Target, IrrE N-terminal-like domain-containing protein from Bifidobacterium (possibly one domain of it): MGGVAFGAFYNGEGDPTTTEDMLIETAQRFCDLRERRLGNGLQGVYIRDKHLILLDTRLRGVQLRCVLAHEISHARHMDAGCRVDKWVERRADQEAAMMLVDPMEYAYAEAVYDGNVMGMARELNVLPWVISAYRERLHDDPNLIVQ
Starting binder, a 94-residue minibinder: MYKEKVMDIFASILLKFLKNNKISWEEFDELYDYVEEKVDKMSEDELEDALKILRSKEFQKAVARIEKSSEKNKEEVAELVISAIYGSRFLRKR

Folding the sequences together gives this model.
Amino acid sequence: MGGVAFGAFYNGEGDPTTTEDMLIETAQRFCDLRERRLGNGLQGVYIRDKHLILLDTRLRGVQLRCVLAHEISHARHMDAGCRVDKWVERRADQEAAMMLVDPMEYAYAEAVYDGNVMGMARELNVLPWVISAYRERLHDDPNLIVQ
Amino acid sequence: MYKEKVMDIFASILLKFLKNNKISWEEFDELYDYVEEKVDKMSEDELEDALKILRSKEFQKAVARIEKSSEKNKEEVAELVISAIYGSRFLRKR
Repeated sequence: MGGVAFGAFYNGEGDPTTTEDMLIETAQRFCDLRERRLGNGLQGVYIRDKHLILLDTRLRGVQLRCVLAHEISHARHMDAGCRVDKWVERRADQEAAMMLVDPMEYAYAEAVYDGNVMGMARELNVLPWVISAYRERLHDDPNLIVQ
Repeated sequence: MYKEKVMDIFASILLKFLKNNKISWEEFDELYDYVEEKVDKMSEDELEDALKILRSKEFQKAVARIEKSSEKNKEEVAELVISAIYGSRFLRKR
């Protein structure tokens, strides 16, 4: 049966630099990864025809890790960036959450923070939307919590 | 202040042309470096003028025209960039 699922990075023991390095290495297995200013509030983009992920040069810390994980999902699926497809974006958010969030740490944080998304996000070192996406994934497939 | 806004608009435009295959990655990289260098050296007055051009309806029509073209046209993209950096003196004929 296999070990850790492809793209899971929470075993870095909470060290954001180690997680970031693992995400970069994973992205580079699928495509080129470059940093450029993107403009108009855009933080990241995957361009299938160019085999390329671009990240905005202003991304730092938790924003960088979360945006990169989202773009890795697009690269894995070779998503066409020309169409707005909320199901594809929802999948990318959920796959990013699966890459970044340890199920045991999630359960602990949910108990300690009484389900408060902002508190949990701070505890788990992710953006709030990652917590929401993780929660949606569990709701869609409750068997994921059985490890 | 104006530097960030001007650079954001140029970056957005160049990315749009890259995604729509109007320029190649190498052409994007070259134009991006050119824009970054010029914008970094521009005075606040020059940046304010550039921002006014970049937001103008005439400039937006030129962007849209290039987007609708069926072929790559790095020369038109370069001319568009240069016209915004150096002001309207190159656009007066239109």

Start with the site on the target. Three stretches of strand supply much of it: R34 and R36, then V45 and I47, then L52 and L54. Between the first two runs a loop, with R37, L38, G39, N40 and L42. D49 and K50 sit in a short helical stretch, and T57, R58 and C82 lie in other loops. The surface is therefore mixed: a cluster of arginines carries strong positive charge, while leucine, valine and isoleucine offer greasy patches between and beside them.

The binder meets this site with two helices and the loop that joins them. On helix 1, E4 forms a salt bridge with the target's R37, and D8 forms salt bridges with R37 and R58. M7 and A11 lie near the same loop, S12 hydrogen-bonds to N40, and L15 rests on L38 and V45. Further along, L18 sits over K50 and K19 over I47. In the binder's loop, N21 hydrogen-bonds to K50. On helix 2, W25 covers R34, L52 and L54, F28 lies on R36, D29 pairs with R36, and Y32 touches R36 while hydrogen-bonding to the backbone of R37.

Everything here is computed, not measured: the structures are models, and each verdict on binding reflects how a structure prediction model scored the interface. Whether any of these proteins really binds is unknown. In each round one swap is made in the parent sequence, meaning the best design so far. Pause after each swap and guess before reading on.

Round 1 is L18I, on helix 1. In the parent sequence, L18 lies against the target's K50, its greasy side chain covering the carbon-rich part of the lysine. Isoleucine has the same number of carbons but branches closer to the backbone. The swap is predicted to be harmful, so L18 stays. The model no longer places residue 18 against the target with any confidence. Size and polarity barely change, so the likely culprit is shape, though the contacts alone don't prove it.

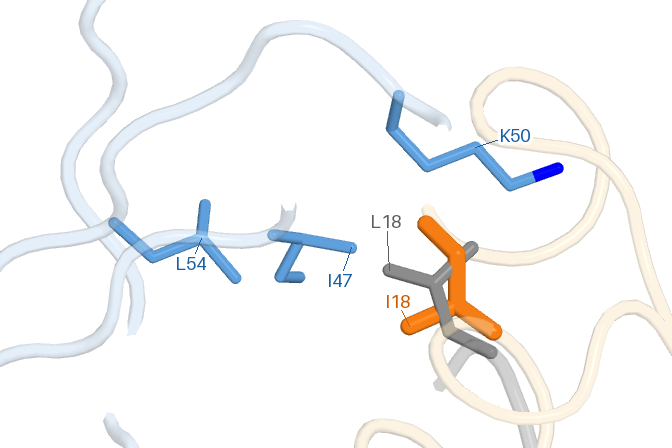
Close-up of L18I, with the old side chain in gray, the new one in orange and target residues I47, K50 and L54 in blue. Throughout, dashed lines are the polar contacts of just the one model drawn; only those that persist from model to model count as bonds in the text.

Round 2 is A11G, also on helix 1. A11 is small, and its methyl group touches the target's R37 and L38. Glycine removes that methyl and leaves no side chain at all. By the score, the new version is inferior to the parent sequence, and A11 is kept. No reliable contact remains at position 11. Two effects probably add up: a small greasy contact is lost, and glycine is known to make helices more flexible.

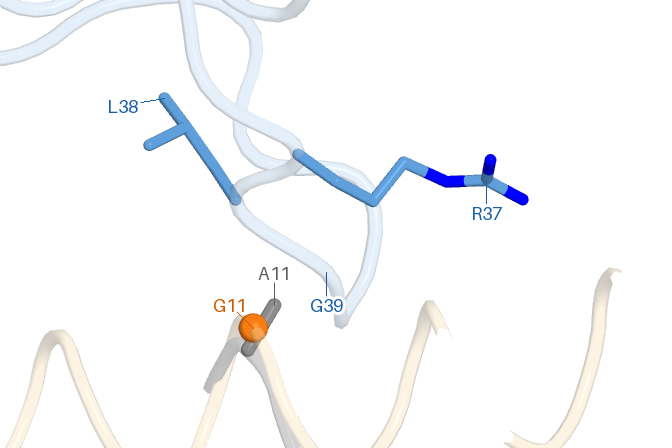
Close-up of A11G, with target residues R37, L38 and G39.

Round 3 is D8P. D8 is a busy residue: its negative charge forms salt bridges with the target's R37 and R58, and it also packs against G39. Proline has no charge and fits poorly inside a helix. Predicted affinity falls, and the parent sequence is unchanged. The model finds no dependable contact for P8. Losing the charge opposite two arginines is a plausible reason, but proline may also disturb the helix, so this swap can't separate the two.

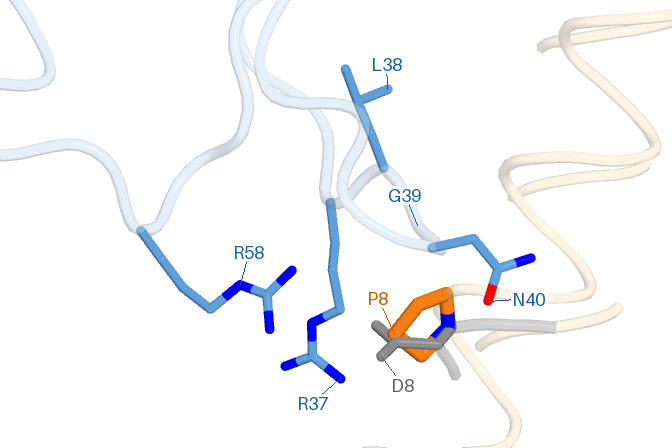
Close-up of D8P, with target residues R37, L38, G39, N40 and R58.

Round 4 moves to helix 2 with F28L. F28 lays its aromatic ring against the target's R36. Leucine is still greasy, but it is smaller and has no ring. The swap is predicted to be harmless: the two versions score about the same, and the parent sequence keeps F28. L28 itself has no steady contact with the target, yet the surroundings shift. E4 gains a hydrogen bond from its backbone to R37, Y32 now rests on R37, and D33 forms a salt bridge with R36. Against that, L15 loses L38, W25 loses L52, and Y32 loses its hydrogen bond to the backbone of R37. Gains and losses may roughly cancel.

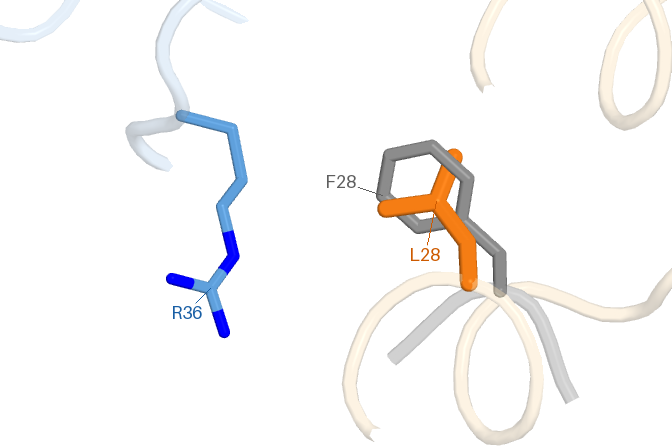
Close-up of F28L, with target residue R36.

Round 5 is K19I, back on helix 1. K19 sits against the target's I47, so a charged side chain is facing a greasy one. Isoleucine takes away the charge and offers a branched hydrocarbon instead. The result is expected to be a much stronger binder than the parent sequence, and I19 is carried forward. Residue 19 still touches I47, so the partner is the same and the chemistry is different: greasy against greasy is probably the better match. E4 also gains a backbone hydrogen bond to R37, and N21 gains a hydrogen bond to D49.

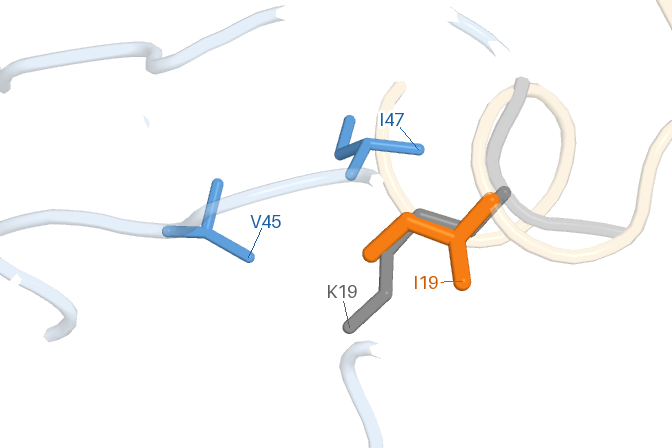
Close-up of K19I, with target residues V45 and I47.

Round 6 is D8R, made in the parent sequence that now has I19. D8 still bridges to the target's R37 and R58 and packs on G39. Arginine reverses the charge and is much longer. Predicted affinity falls steeply, and D8 stays. The model gives R8 no trustworthy contact. A positive side chain facing two target arginines should be repelled, where the aspartate was attracted.

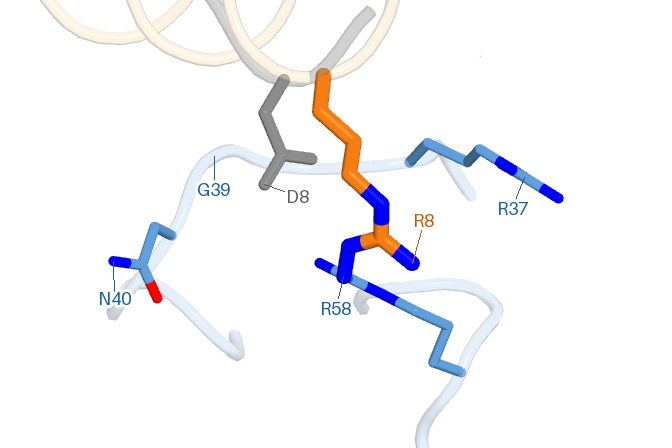
Close-up of D8R, with target residues R37, G39, N40 and R58.

Round 7 is I19S. I19 packs against the target's I47. Serine is shorter and carries a polar hydroxyl. This version is predicted to bind far more weakly, so I19 is retained. S19 makes only faint contact with I47. Elsewhere, A11 no longer touches R37 and W25 no longer touches R36, while D33 picks up a salt bridge with R36 that evidently doesn't make up the difference. A small polar residue probably can't replace the greasy contact on I47.

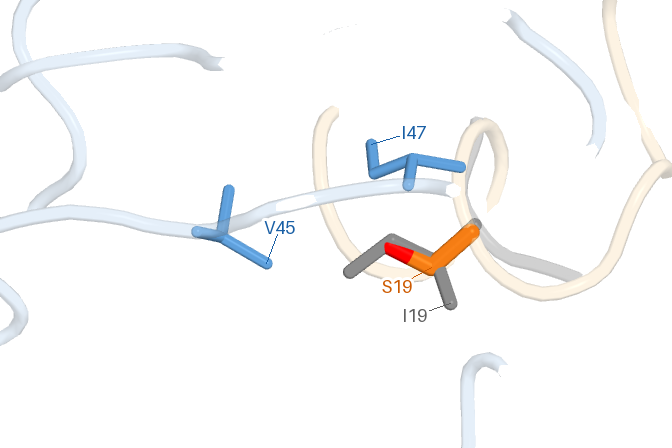
Close-up of I19S, with target residues V45 and I47.

Round 8 is W25G, on helix 2. In the current parent sequence, W25 spans four target residues: R34, R36, L52 and L54. Glycine removes the whole side chain. By the score, the swap is inferior by a wide margin, and W25 remains. Nothing dependable is left touching the target at position 25. The likely reason is the loss of a large contact surface, perhaps made worse by glycine's flexibility within a helix.

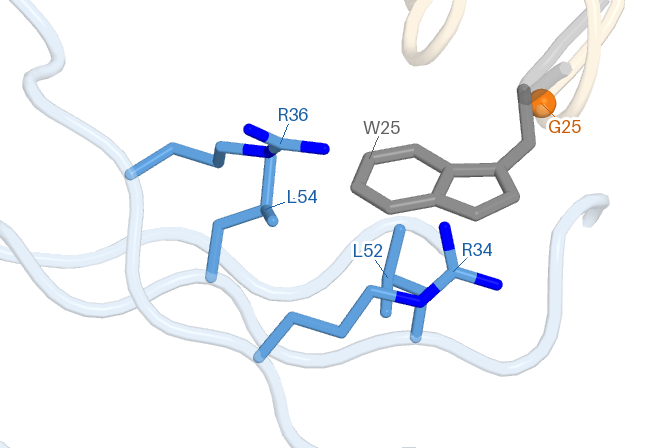
Close-up of W25G, with target residues R34, R36, L52 and L54.

Round 9 is F28Y. F28 rests on the target's R36. Tyrosine keeps the aromatic ring and adds a hydroxyl. The swap is predicted to be helpful, and Y28 joins I19 in the parent sequence. Y28 still lies against R36, and D8 gains a hydrogen bond to the backbone of N40. No new polar contact is seen for the hydroxyl itself, so the contacts don't fully explain the gain. A more polar ring may simply be better suited to a charged neighbor.

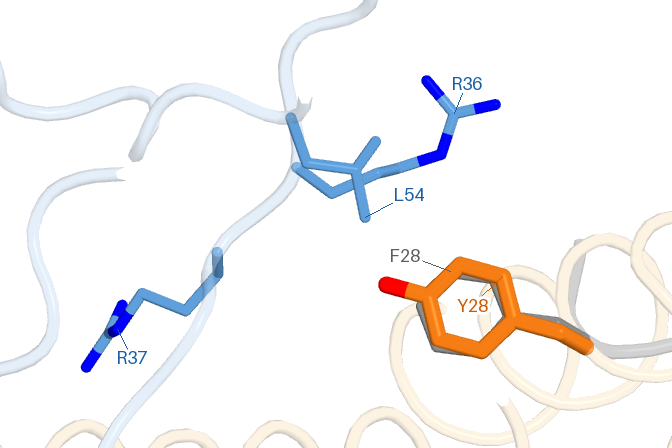
Close-up of F28Y, with target residues R36, R37 and L54.

Round 10 is M7A, on helix 1. M7 is long and flexible, and it packs on the target's R37. Alanine keeps only a methyl group. This version is superior by the score, and A7 is carried forward alongside I19 and Y28. A7 still touches R37. Nearby, E4 gains a salt bridge with R58, while D8 loses its hydrogen bond to the backbone of N40. One possible reading is that the smaller side chain leaves more room for the charged residues around the arginines.

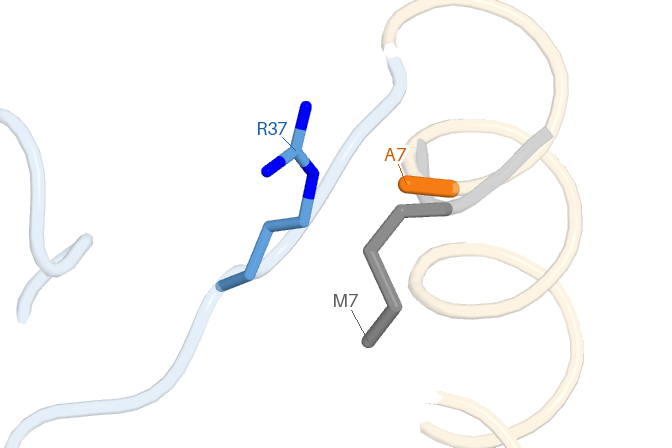
Close-up of M7A, with target residue R37.

Round 11 is D8L. D8 again holds salt bridges with the target's R37 and R58 and packs on G39. Leucine is similar in size to aspartate, though somewhat larger, but it is greasy and uncharged. The swap is predicted to be badly harmful, and D8 stays. L8 does touch R37 and G39, so contact as such survives while the salt bridges vanish. This points to the negative charge, more than mere contact, as what matters here.

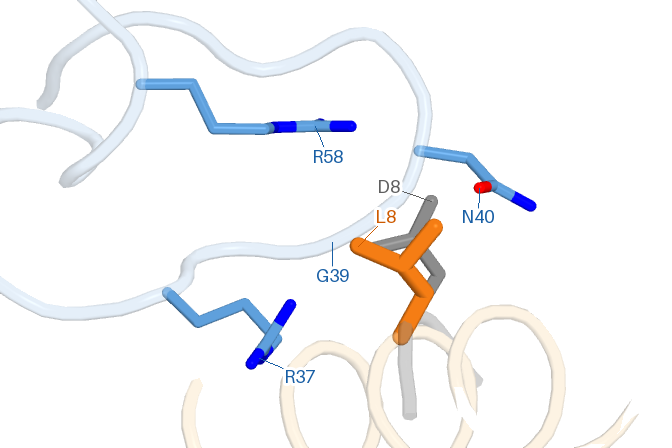
Close-up of D8L, with target residues R37, G39, N40 and R58.

Round 12 is Y32F, on helix 2. Y32 packs on the target's R36 and R37, and its side chain hydrogen-bonds to the backbone of R37. Phenylalanine keeps the ring and drops only the hydroxyl. The change is expected to give a weaker binder, so Y32 is kept. F32 still packs on both arginines, but the hydrogen bond is gone. Since so little else changes, its loss is the likely cause.

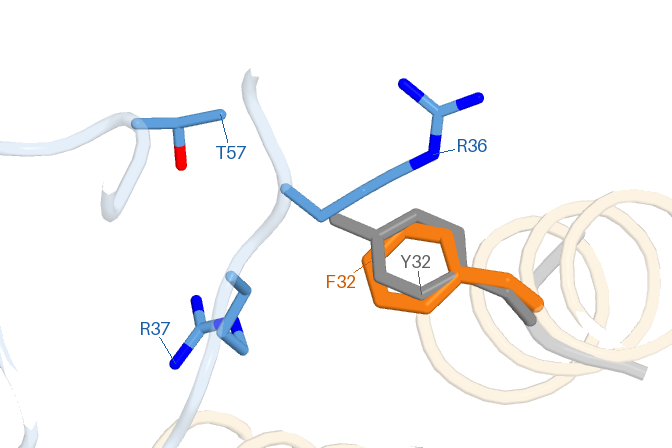
Close-up of Y32F, with target residues R36, R37 and T57.

Round 13 is W25T. W25 covers the target's R34, R36, L52 and L54. Threonine is far smaller and partly polar, but unlike glycine it still has a side chain. Predicted affinity hardly moves, and the parent sequence keeps W25. T25 only grazes R34, K50 and L52. Meanwhile Y28 comes to rest on L54, and D29 forms a salt bridge with R34. Those neighboring contacts may compensate for the lost tryptophan surface.

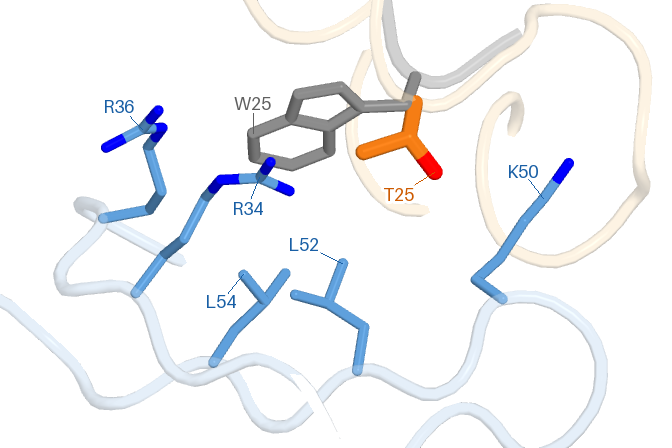
Close-up of W25T, with target residues R34, R36, K50, L52 and L54.

Round 14 is Y32K. Y32 has the same contacts as before: packing on the target's R36 and R37, plus the hydrogen bond to the backbone of R37. Lysine replaces the ring with a flexible, positively charged chain. The swap is predicted to bind much more weakly, and Y32 stays. K32 still touches R36, but now with a like charge close by. S12 gains a hydrogen bond and packing with N40, while E4 loses its salt bridge with R58. Repulsion from the arginine, added to the loss of tyrosine's own contacts, fits this result.

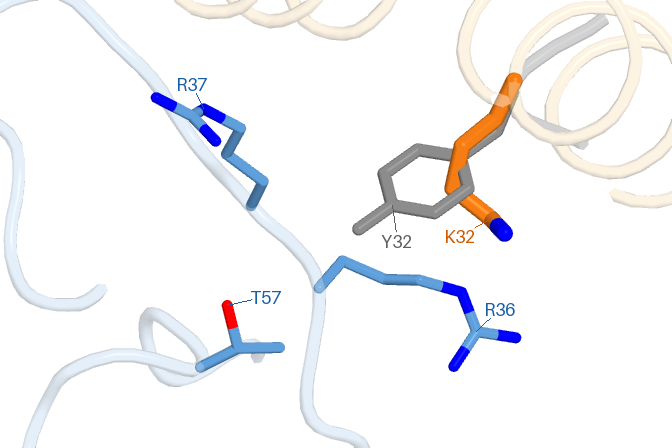
Close-up of Y32K, with target residues R36, R37 and T57.

Round 15 is N21R, in the loop between the helices. N21 hydrogen-bonds to the target's D49 and K50. Arginine is longer and positively charged. The score puts the two versions about level, and N21 remains in the parent sequence. R21 packs on D49 and forms a salt bridge with it, but the hydrogen bond to K50 is gone. Attraction to D49 may be offset by the nearness of positively charged K50.

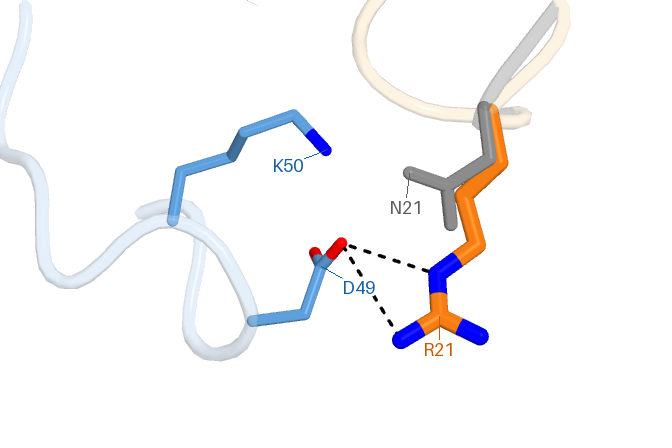
Close-up of N21R, with target residues D49 and K50.

The best design overall is the parent sequence as it now stands, the start plus K19I, F28Y and M7A: MYKEKVADIFASILLKFLINNKISWEEYDELYDYVEEKVDKMSEDELEDALKILRSKEFQKAVARIEKSSEKNKEEVAELVISAIYGSRFLRKR

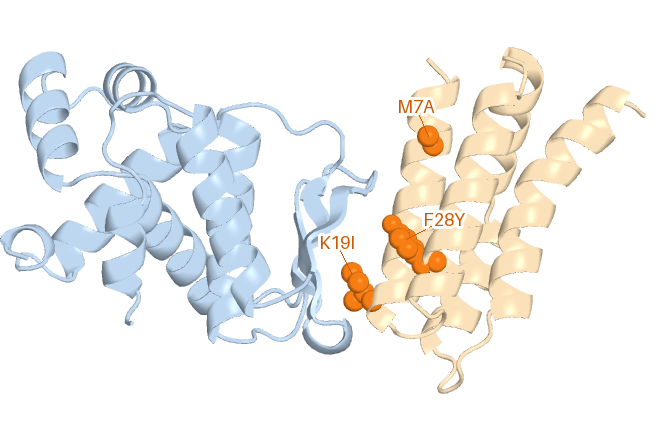
The whole final complex, with the target in pale blue, the binder in pale orange, and the side chains that differ from the start as orange spheres.

By the score, this design is far superior to the start, and the model is confident of its interface. So what does this target want from a binder?

First, negative charge facing the arginines. The predictions favor aspartate at position 8, near R37 and R58: proline, arginine and leucine all score worse there, and leucine does so even while keeping some contact. E4 and D29 also pair with arginines, but neither was swapped, so their importance is only inferred.

Second, a greasy residue over I47. At position 19, isoleucine scores far above both lysine and serine. L18, its neighbor over K50, is favored over isoleucine, a reminder that similar side chains aren't always interchangeable.

Third, tyrosines beside R36 and R37. At position 32, both the ring and the hydroxyl seem useful, and a positive charge is strongly disfavored. At position 28, tyrosine is favored over phenylalanine, while leucine matched phenylalanine in the starting background.

Fourth, small residues where helix 1 passes R37. Alanine is favored over methionine at position 7 and over glycine at position 11.

Some positions are more forgiving. At position 25, tryptophan offers the broadest contact, yet threonine scores about level and only glycine fails badly, so a side chain seems to matter more than that particular one. At position 21, asparagine and arginine come out about even.

What to avoid, then, is positive charge close to the arginine cluster, polar or charged side chains over I47, and glycine or proline at the helix positions that face the target. These are tendencies in the predictions, each resting on a few swaps, and only experiments could show whether they hold.